# Shaping an antibody against a Methanobacterium DUF3892 protein

An arginine sits next to the C-terminus of our target, a DUF3892 domain-containing protein from Methanobacterium, and both chains of the starting antibody Fv reach it. The site also includes acidic loop residues and parts of several strands.

Target sequence: MSKWADYCISAVRYNNTGNHIEKVQVCEDYGKTLGNFEEWLRSNVISSLDNNKTFVTILMNEGGSCSRGVDVHGVNVNGKKYIRTDEDQTTQDNLGDLPRF

Starting Fv: VH: EVQLVQSGAEVKKPGSSVKVSCKASGYTFKYYTISWVRQAPGQGLEWMGEITPIYGSTYYAQKFQGRVTITADESTSTAYMELSSLRSEDTAVYYCARSFPGYGSAIKYWGQGTLVTVSS VL: NFMLTQPHSVSESPGKTVTISCTRSSGDIRINKVQWYQQRPGSAPTTVIYRNNERPSGVPDRFSGSIDSSSNSASLTISGLKTEDEADYYCQSRDNRLNSLVFGGGTKLTVL

Every structure and effect reported here rests on computer prediction rather than measurement. The prefixes H: and L: mark the binder's heavy and light chains, and unprefixed residues belong to the target. Numbering is sequential along each chain. Each round mutates the reference, meaning the best design so far.

## Round 1

We begin with H:p.Tyr31Trp, L:p.Lys33Asn, L:p.Arg94Gln and L:p.Asn99Glu, which together give a large predicted loss. The starting design remains the reference.

There, H:Tyr31 in CDR-H1 rests on Met60 and L:Lys33 in CDR-L1 on Asp97. In CDR-L3, L:Arg94 lies against Arg100 and L:Asn99 hydrogen-bonds to it. The variant cannot be placed reliably on the target, so we cannot trace the loss to one mutation.

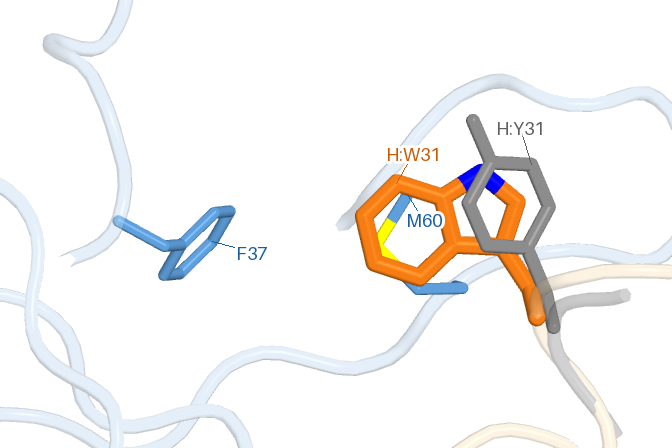
H:p.Tyr31Trp, with the old side chain in gray, the new one in orange, and target residues Phe37 and Met60 in blue. Dashes in these pictures mark polar contacts in a single prediction; the text counts only contacts that most of the models share.

## Round 2

The combination of H:p.Tyr31Leu, H:p.Tyr32Leu, H:p.Lys108Gln and L:p.Asn99Asp is predicted to be helpful and becomes the reference.

H:Tyr31 had leaned on Met60, and H:Tyr32 had hydrogen-bonded to the backbone from Met60 to Glu62; the leucines only graze this stretch. In CDR-H3, H:Gln108 gives up the lysine's salt bridge to Glu62, and H:Tyr109 loses its hydrogen bond there. In exchange, H:Thr28 engages the Glu62 backbone, and L:Asp99 turns a hydrogen bond with Arg100 into a salt bridge. That charge pairing plausibly helps, but the round does not isolate it.

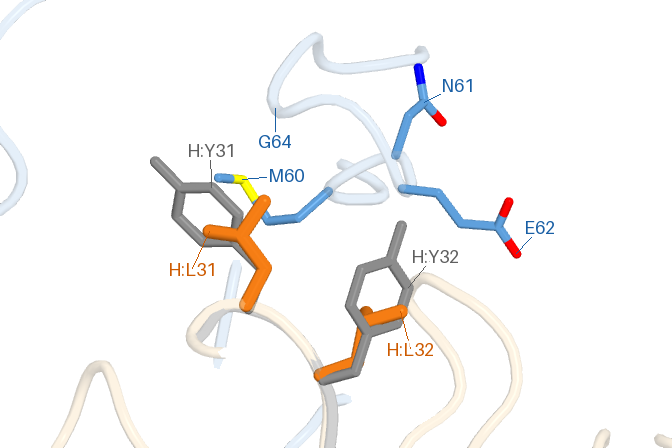
H:p.Tyr32Leu and H:p.Tyr31Leu beside target Met60, Asn61, Glu62 and Gly64.

## Round 3

H:p.Thr28Ile, in CDR-H1, brings a predicted gain and is carried forward.

The main-chain hydrogen bond to Glu62 survives. Threonine's side-chain bond to that backbone disappears, and isoleucine instead settles against Gly63. Glycine leaves its backbone exposed, so covering it with a larger nonpolar group may be worth more than the lost bond.

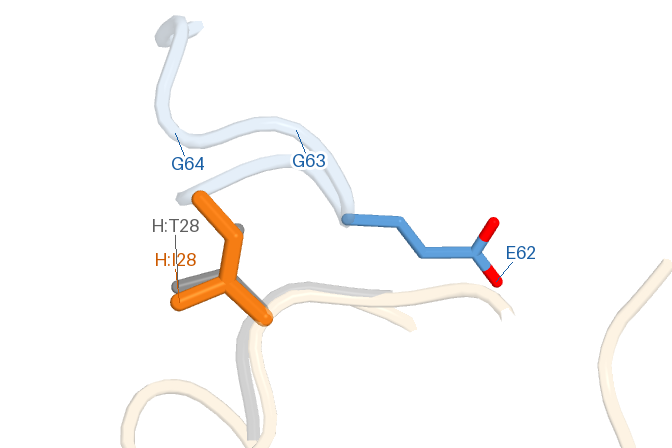
H:p.Thr28Ile with target Glu62, Gly63 and Gly64.

## Round 4

Together, H:p.Ile28Leu, H:p.Tyr55Gln, H:p.Ser105His and L:p.Ile31Asn are predicted to be very harmful, and none is kept.

In the reference, H:Ile28 covers Gly63, H:Tyr55 in CDR-H2 lies against Ala11, Gln25 and Phe101, and L:Ile31 meets Thr90 and Gln92. H:Ser105 just brushes Asp97 and Arg100. Swapping packing side chains for amides may be costly, but without a dependable model of the new complex this is conjecture.

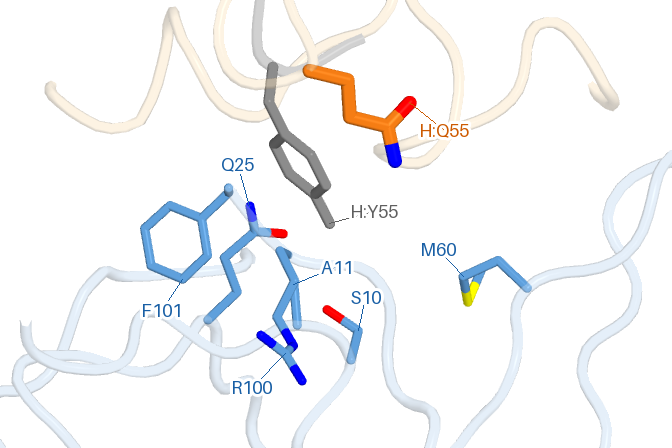
H:p.Tyr55Gln among target Ser10, Ala11, Gln25, Met60, Arg100 and Phe101.

## Round 5

L:p.Arg97Ser, in CDR-L3, is predicted to be harmless but offers no advantage, so the reference stands.

Serine touches Thr17 just as arginine does. This contact apparently needs neither a long side chain nor a positive charge.

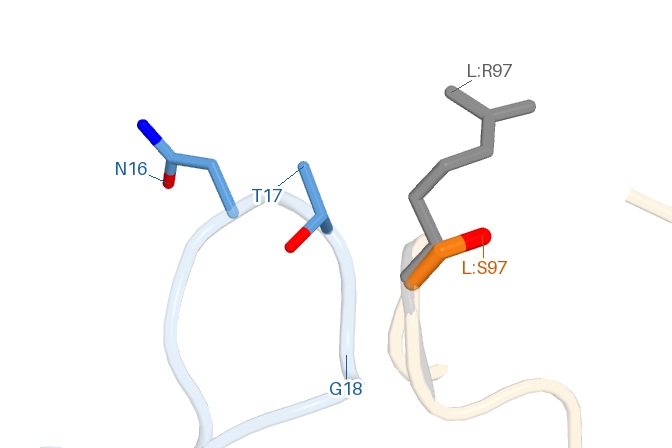
L:p.Arg97Ser next to target Asn16, Thr17 and Gly18.

## Round 6

With H:p.Gly104Arg in CDR-H3, we see a large predicted loss, and glycine stays.

Glycine bonds backbone to backbone with Asp97. Arginine still bonds to Asp97 and also reaches Leu98, Pro99 and Arg100, but brings its positive charge close to that of Arg100. Meanwhile, contacts with Leu59, Asn94 and Asp97 are lost elsewhere in the binder. Crowding and repulsion probably outweigh the added contacts.

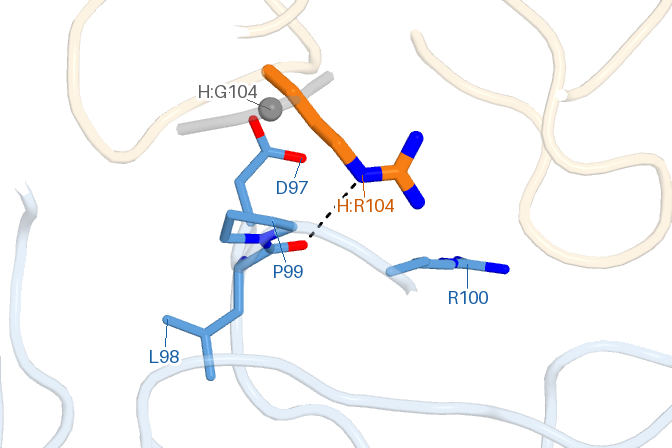
H:p.Gly104Arg alongside target Asp97, Leu98, Pro99 and Arg100.

## Round 7

L:p.Arg51Phe, in CDR-L2, leaves the prediction about level and is not adopted.

Arginine's salt bridge to Asp97 vanishes, phenylalanine hardly reaches that residue, and H:Tyr103 also loses contact with it. The bridge seems dispensable, perhaps because pairing charges only just repays the cost of removing water from them.

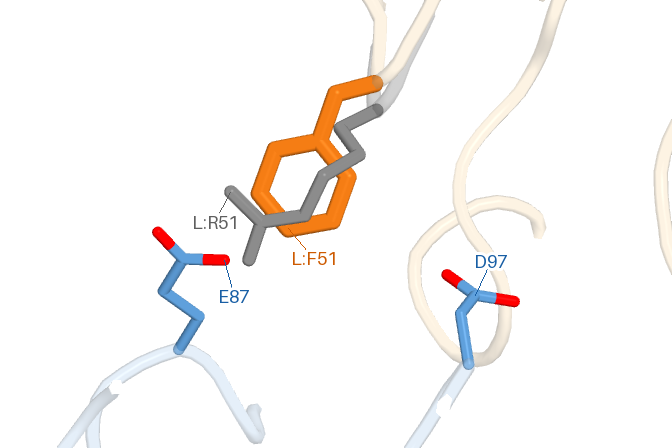
L:p.Arg51Phe with target Glu87 and Asp97.

## Round 8

H:p.Gly26Arg, in CDR-H1, is predicted to be strongly harmful, and the reference is unchanged.

Glycine only skims Glu62, arginine finds no lasting partner, and H:Pro101 slips off Glu62. These small changes do not explain so large an effect. Possibly the loop needs a backbone shape that glycine adopts more easily.

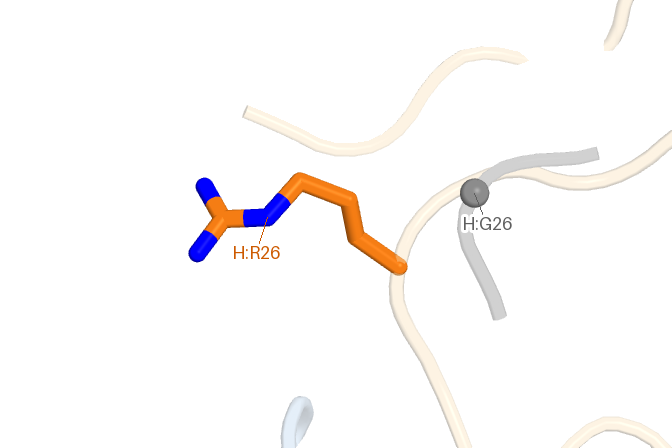
H:p.Gly26Arg, with no target residue near enough to draw.

## Round 9

The CDR-L1 mutation L:p.Ile31Leu is predicted to be neutral, so isoleucine remains.

Leucine retains the Gln92 contact and the hydrogen bond from its own backbone to Asn94, while letting go of Thr90. Touching Thr90 therefore appears to matter little.

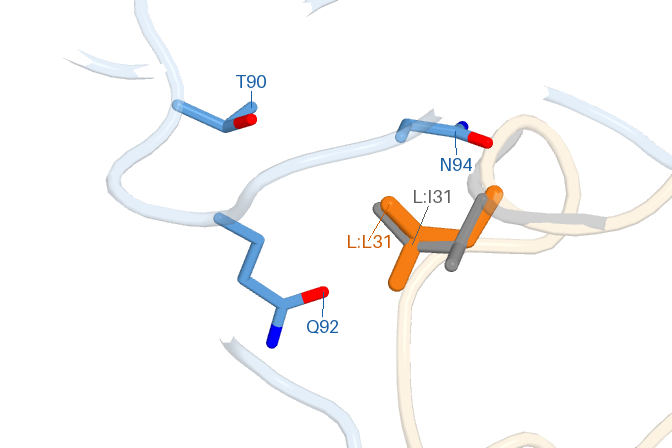
L:p.Ile31Leu near target Thr90, Gln92 and Asn94.

## Round 10

For H:p.Gly102Tyr in CDR-H3, the result is a predicted loss, and the mutation is dropped.

Glycine sits lightly between Leu59, Met60 and the stretch from Asp97 to Pro99. Tyrosine hydrogen-bonds to Thr57 and presses against Thr57, Ile58, Leu59 and Leu98. These contacts look attractive and do not account for the loss, although fitting in the ring may strain the loop.

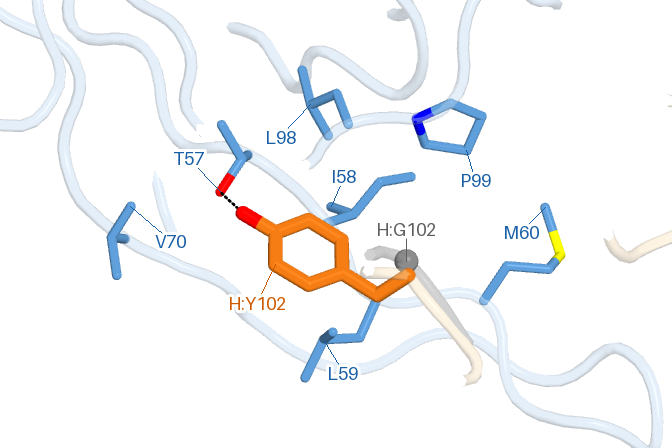
H:p.Gly102Tyr amid target residues including Thr57, Ile58, Leu59 and Leu98.

## Round 11

L:p.Lys33Pro, in CDR-L1, is predicted to be helpful and joins the reference.

Both side chains lie against Asp97, and the differences appear in the heavy chain. H:Gly102 gains a main-chain hydrogen bond with Met60, the H:Ser105 backbone bonds to Asp97, and H:Leu32 closes onto Glu62. Proline restricts its own backbone and may thereby help neighbouring loops seat themselves.

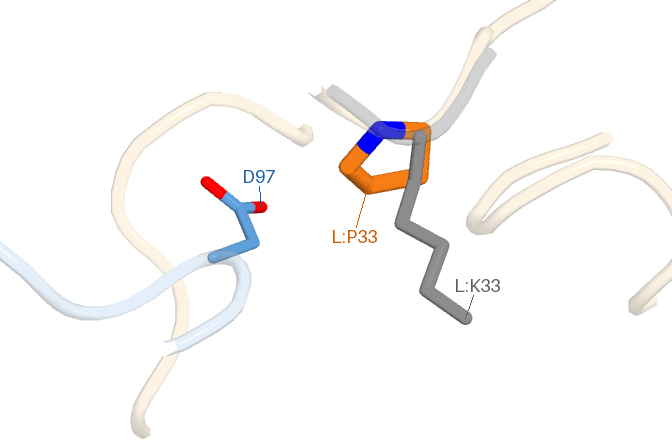
L:p.Lys33Pro beside target Asp97.

## Round 12

L:p.Arg30Lys, also in CDR-L1, produces a predicted loss and is set aside.

Lysine preserves the salt bridge to Asp88, yet the heavy-chain contacts gained in round 11 disappear. Charge alone seems insufficient: arginine's longer reach and flat guanidinium group may help orient the Fv.

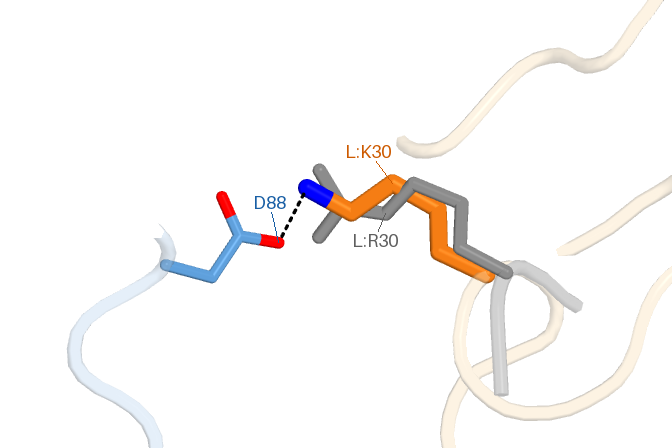
L:p.Arg30Lys with target Asp88.

## Round 13

Combining H:p.Tyr55Phe, H:p.Ser105Thr, L:p.Arg94His and L:p.Asp99Glu gives a large predicted loss, so the reference holds.

H:Phe55 keeps the ring contacts but lacks the hydroxyl that bonds to Ser10. H:Thr105 touches Asp97 without serine's hydrogen bonds. L:His94 hydrogen-bonds to Arg100 where arginine lay against it, and L:Glu99 maintains the salt bridge. Elsewhere, L:Arg51 regains its bridge to Asp97, but bonds to the backbones of Arg100 and Met60 go. Lost hydrogen bonding is a plausible cause, though no single mutation can be blamed.

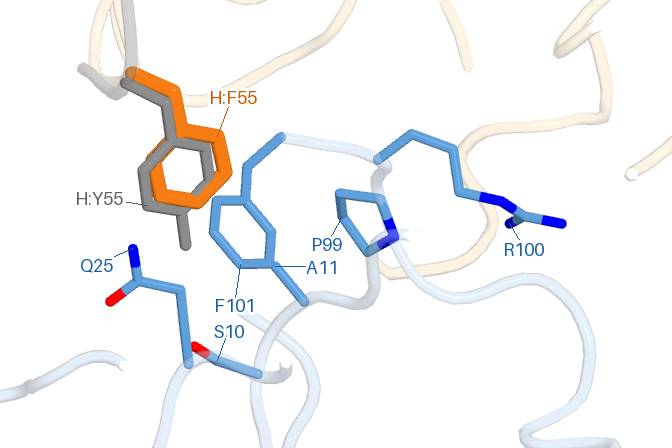
H:p.Tyr55Phe among target Ser10, Ala11, Gln25, Pro99, Arg100 and Phe101.

## Round 14

L:p.Arg94Glu, in CDR-L3, is predicted to be severely harmful and is discarded.

L:Arg94 lies against Arg100 despite their like charges, so we might expect an acid to do better. Instead, the variant has no trustworthy docked arrangement. Arginines can stack their flat ends, and a glutamate might be repelled by nearby Asp97, but both explanations are inferences.

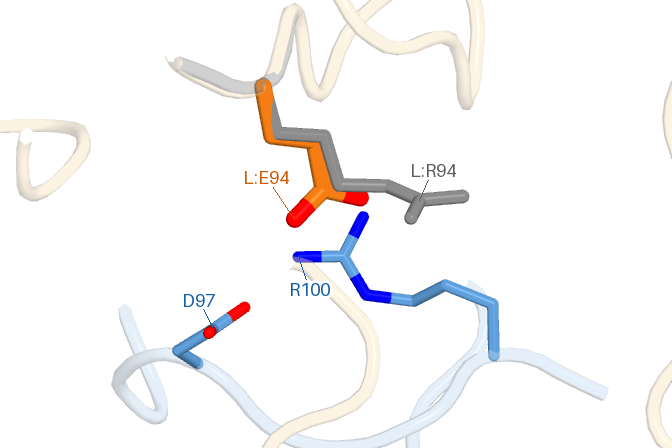
L:p.Arg94Glu laid onto the reference's pose, with target Asp97 and Arg100.

## Round 15

H:p.Pro101Thr, in CDR-H3, is predicted to be harmful, and proline is retained.

Proline contacts Asn61 and Glu62, whereas threonine contacts Leu59 and Asn61. H:Leu32 also leaves Glu62, and H:Gly102 loses its bond to Met60. Proline's ring probably holds the adjacent glycine in position.

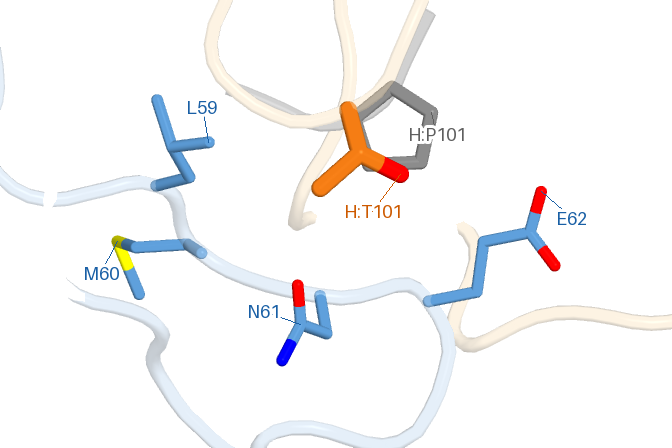
H:p.Pro101Thr next to target Leu59, Met60, Asn61 and Glu62.

## Round 16

At the base of CDR-H3, H:p.Arg98Tyr causes a large predicted loss and is not kept.

Arginine lies along Glu62 and forms a salt bridge with it; tyrosine makes no consistent target contact. H:Ile28, H:Leu32 and H:Pro101 lose their hold on Glu62 too, although H:Phe100 now touches it. This charge pair appears to anchor the surrounding contacts.

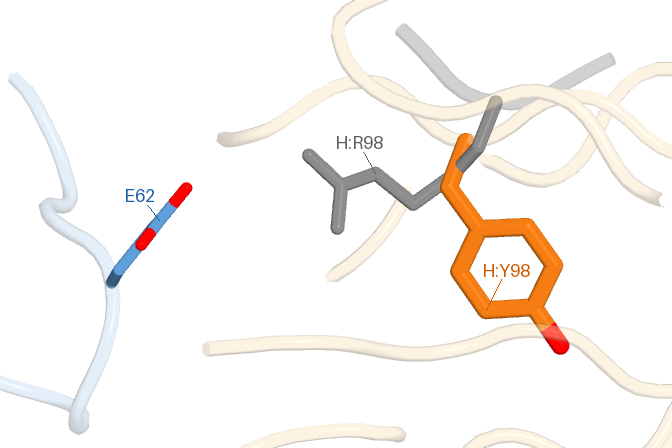
H:p.Arg98Tyr with target Glu62.

## Round 17

H:p.Tyr59Ile, H:p.Arg98Lys, H:p.Gln108Phe and L:p.Ile31Gln are jointly predicted to be very harmful, leaving the reference in place.

In the reference, H:Tyr59 in CDR-H2 rests on Arg100 and bonds to the Phe101 backbone, which an isoleucine side chain cannot do. H:Arg98 pairs with Glu62, H:Gln108 scarcely reaches it, and L:Ile31 meets Gln92 and Asn94. The variant's placement is too uncertain to show which change matters.

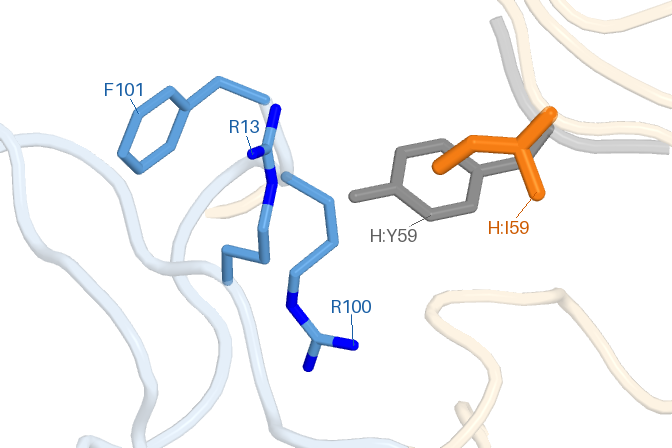
H:p.Tyr59Ile laid onto the reference's pose, with target Arg13, Arg100 and Phe101.

## The resulting design

The best design is the reference from round 11. It carries H:p.Thr28Ile, H:p.Tyr31Leu, H:p.Tyr32Leu, H:p.Lys108Gln, L:p.Lys33Pro and L:p.Asn99Asp, and shows a large predicted gain over the start, with a confidently modelled interface.

Final Fv: VH: EVQLVQSGAEVKKPGSSVKVSCKASGYIFKLLTISWVRQAPGQGLEWMGEITPIYGSTYYAQKFQGRVTITADESTSTAYMELSSLRSEDTAVYYCARSFPGYGSAIQYWGQGTLVTVSS VL: NFMLTQPHSVSESPGKTVTISCTRSSGDIRINPVQWYQQRPGSAPTTVIYRNNERPSGVPDRFSGSIDSSSNSASLTISGLKTEDEADYYCQSRDNRLDSLVFGGGTKLTVL

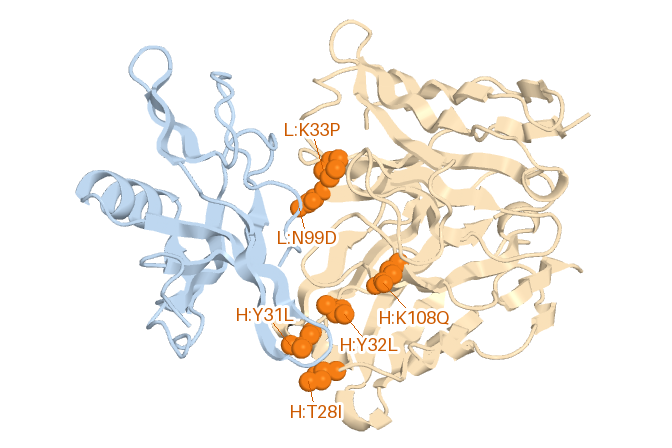
The whole final complex, with the target in pale blue, the binder in pale orange, and side chains that differ from the start as orange spheres.

## What this target wants

Around Glu62, the predictions favor H:Arg98 as the charge partner, supported by nonpolar H:Ile28 and H:Pro101. Around Arg100 and Phe101, they favor keeping L:Arg94. The preferred design also has aspartate at L:99 and tyrosines at H:55 and H:59, although these positions change only in combinations. Asp97 is best met by the backbone of a compact CDR-H3, with proline at L:33, and Asp88 by arginine at L:30.

The predictions tolerate serine at L:97, phenylalanine at L:51 and leucine at L:31. They argue against bulky replacements for the glycines at H:26, H:102 and H:104, against reversing the charge at L:94, and against assuming that extra contacts or a conserved charge make a mutation safe.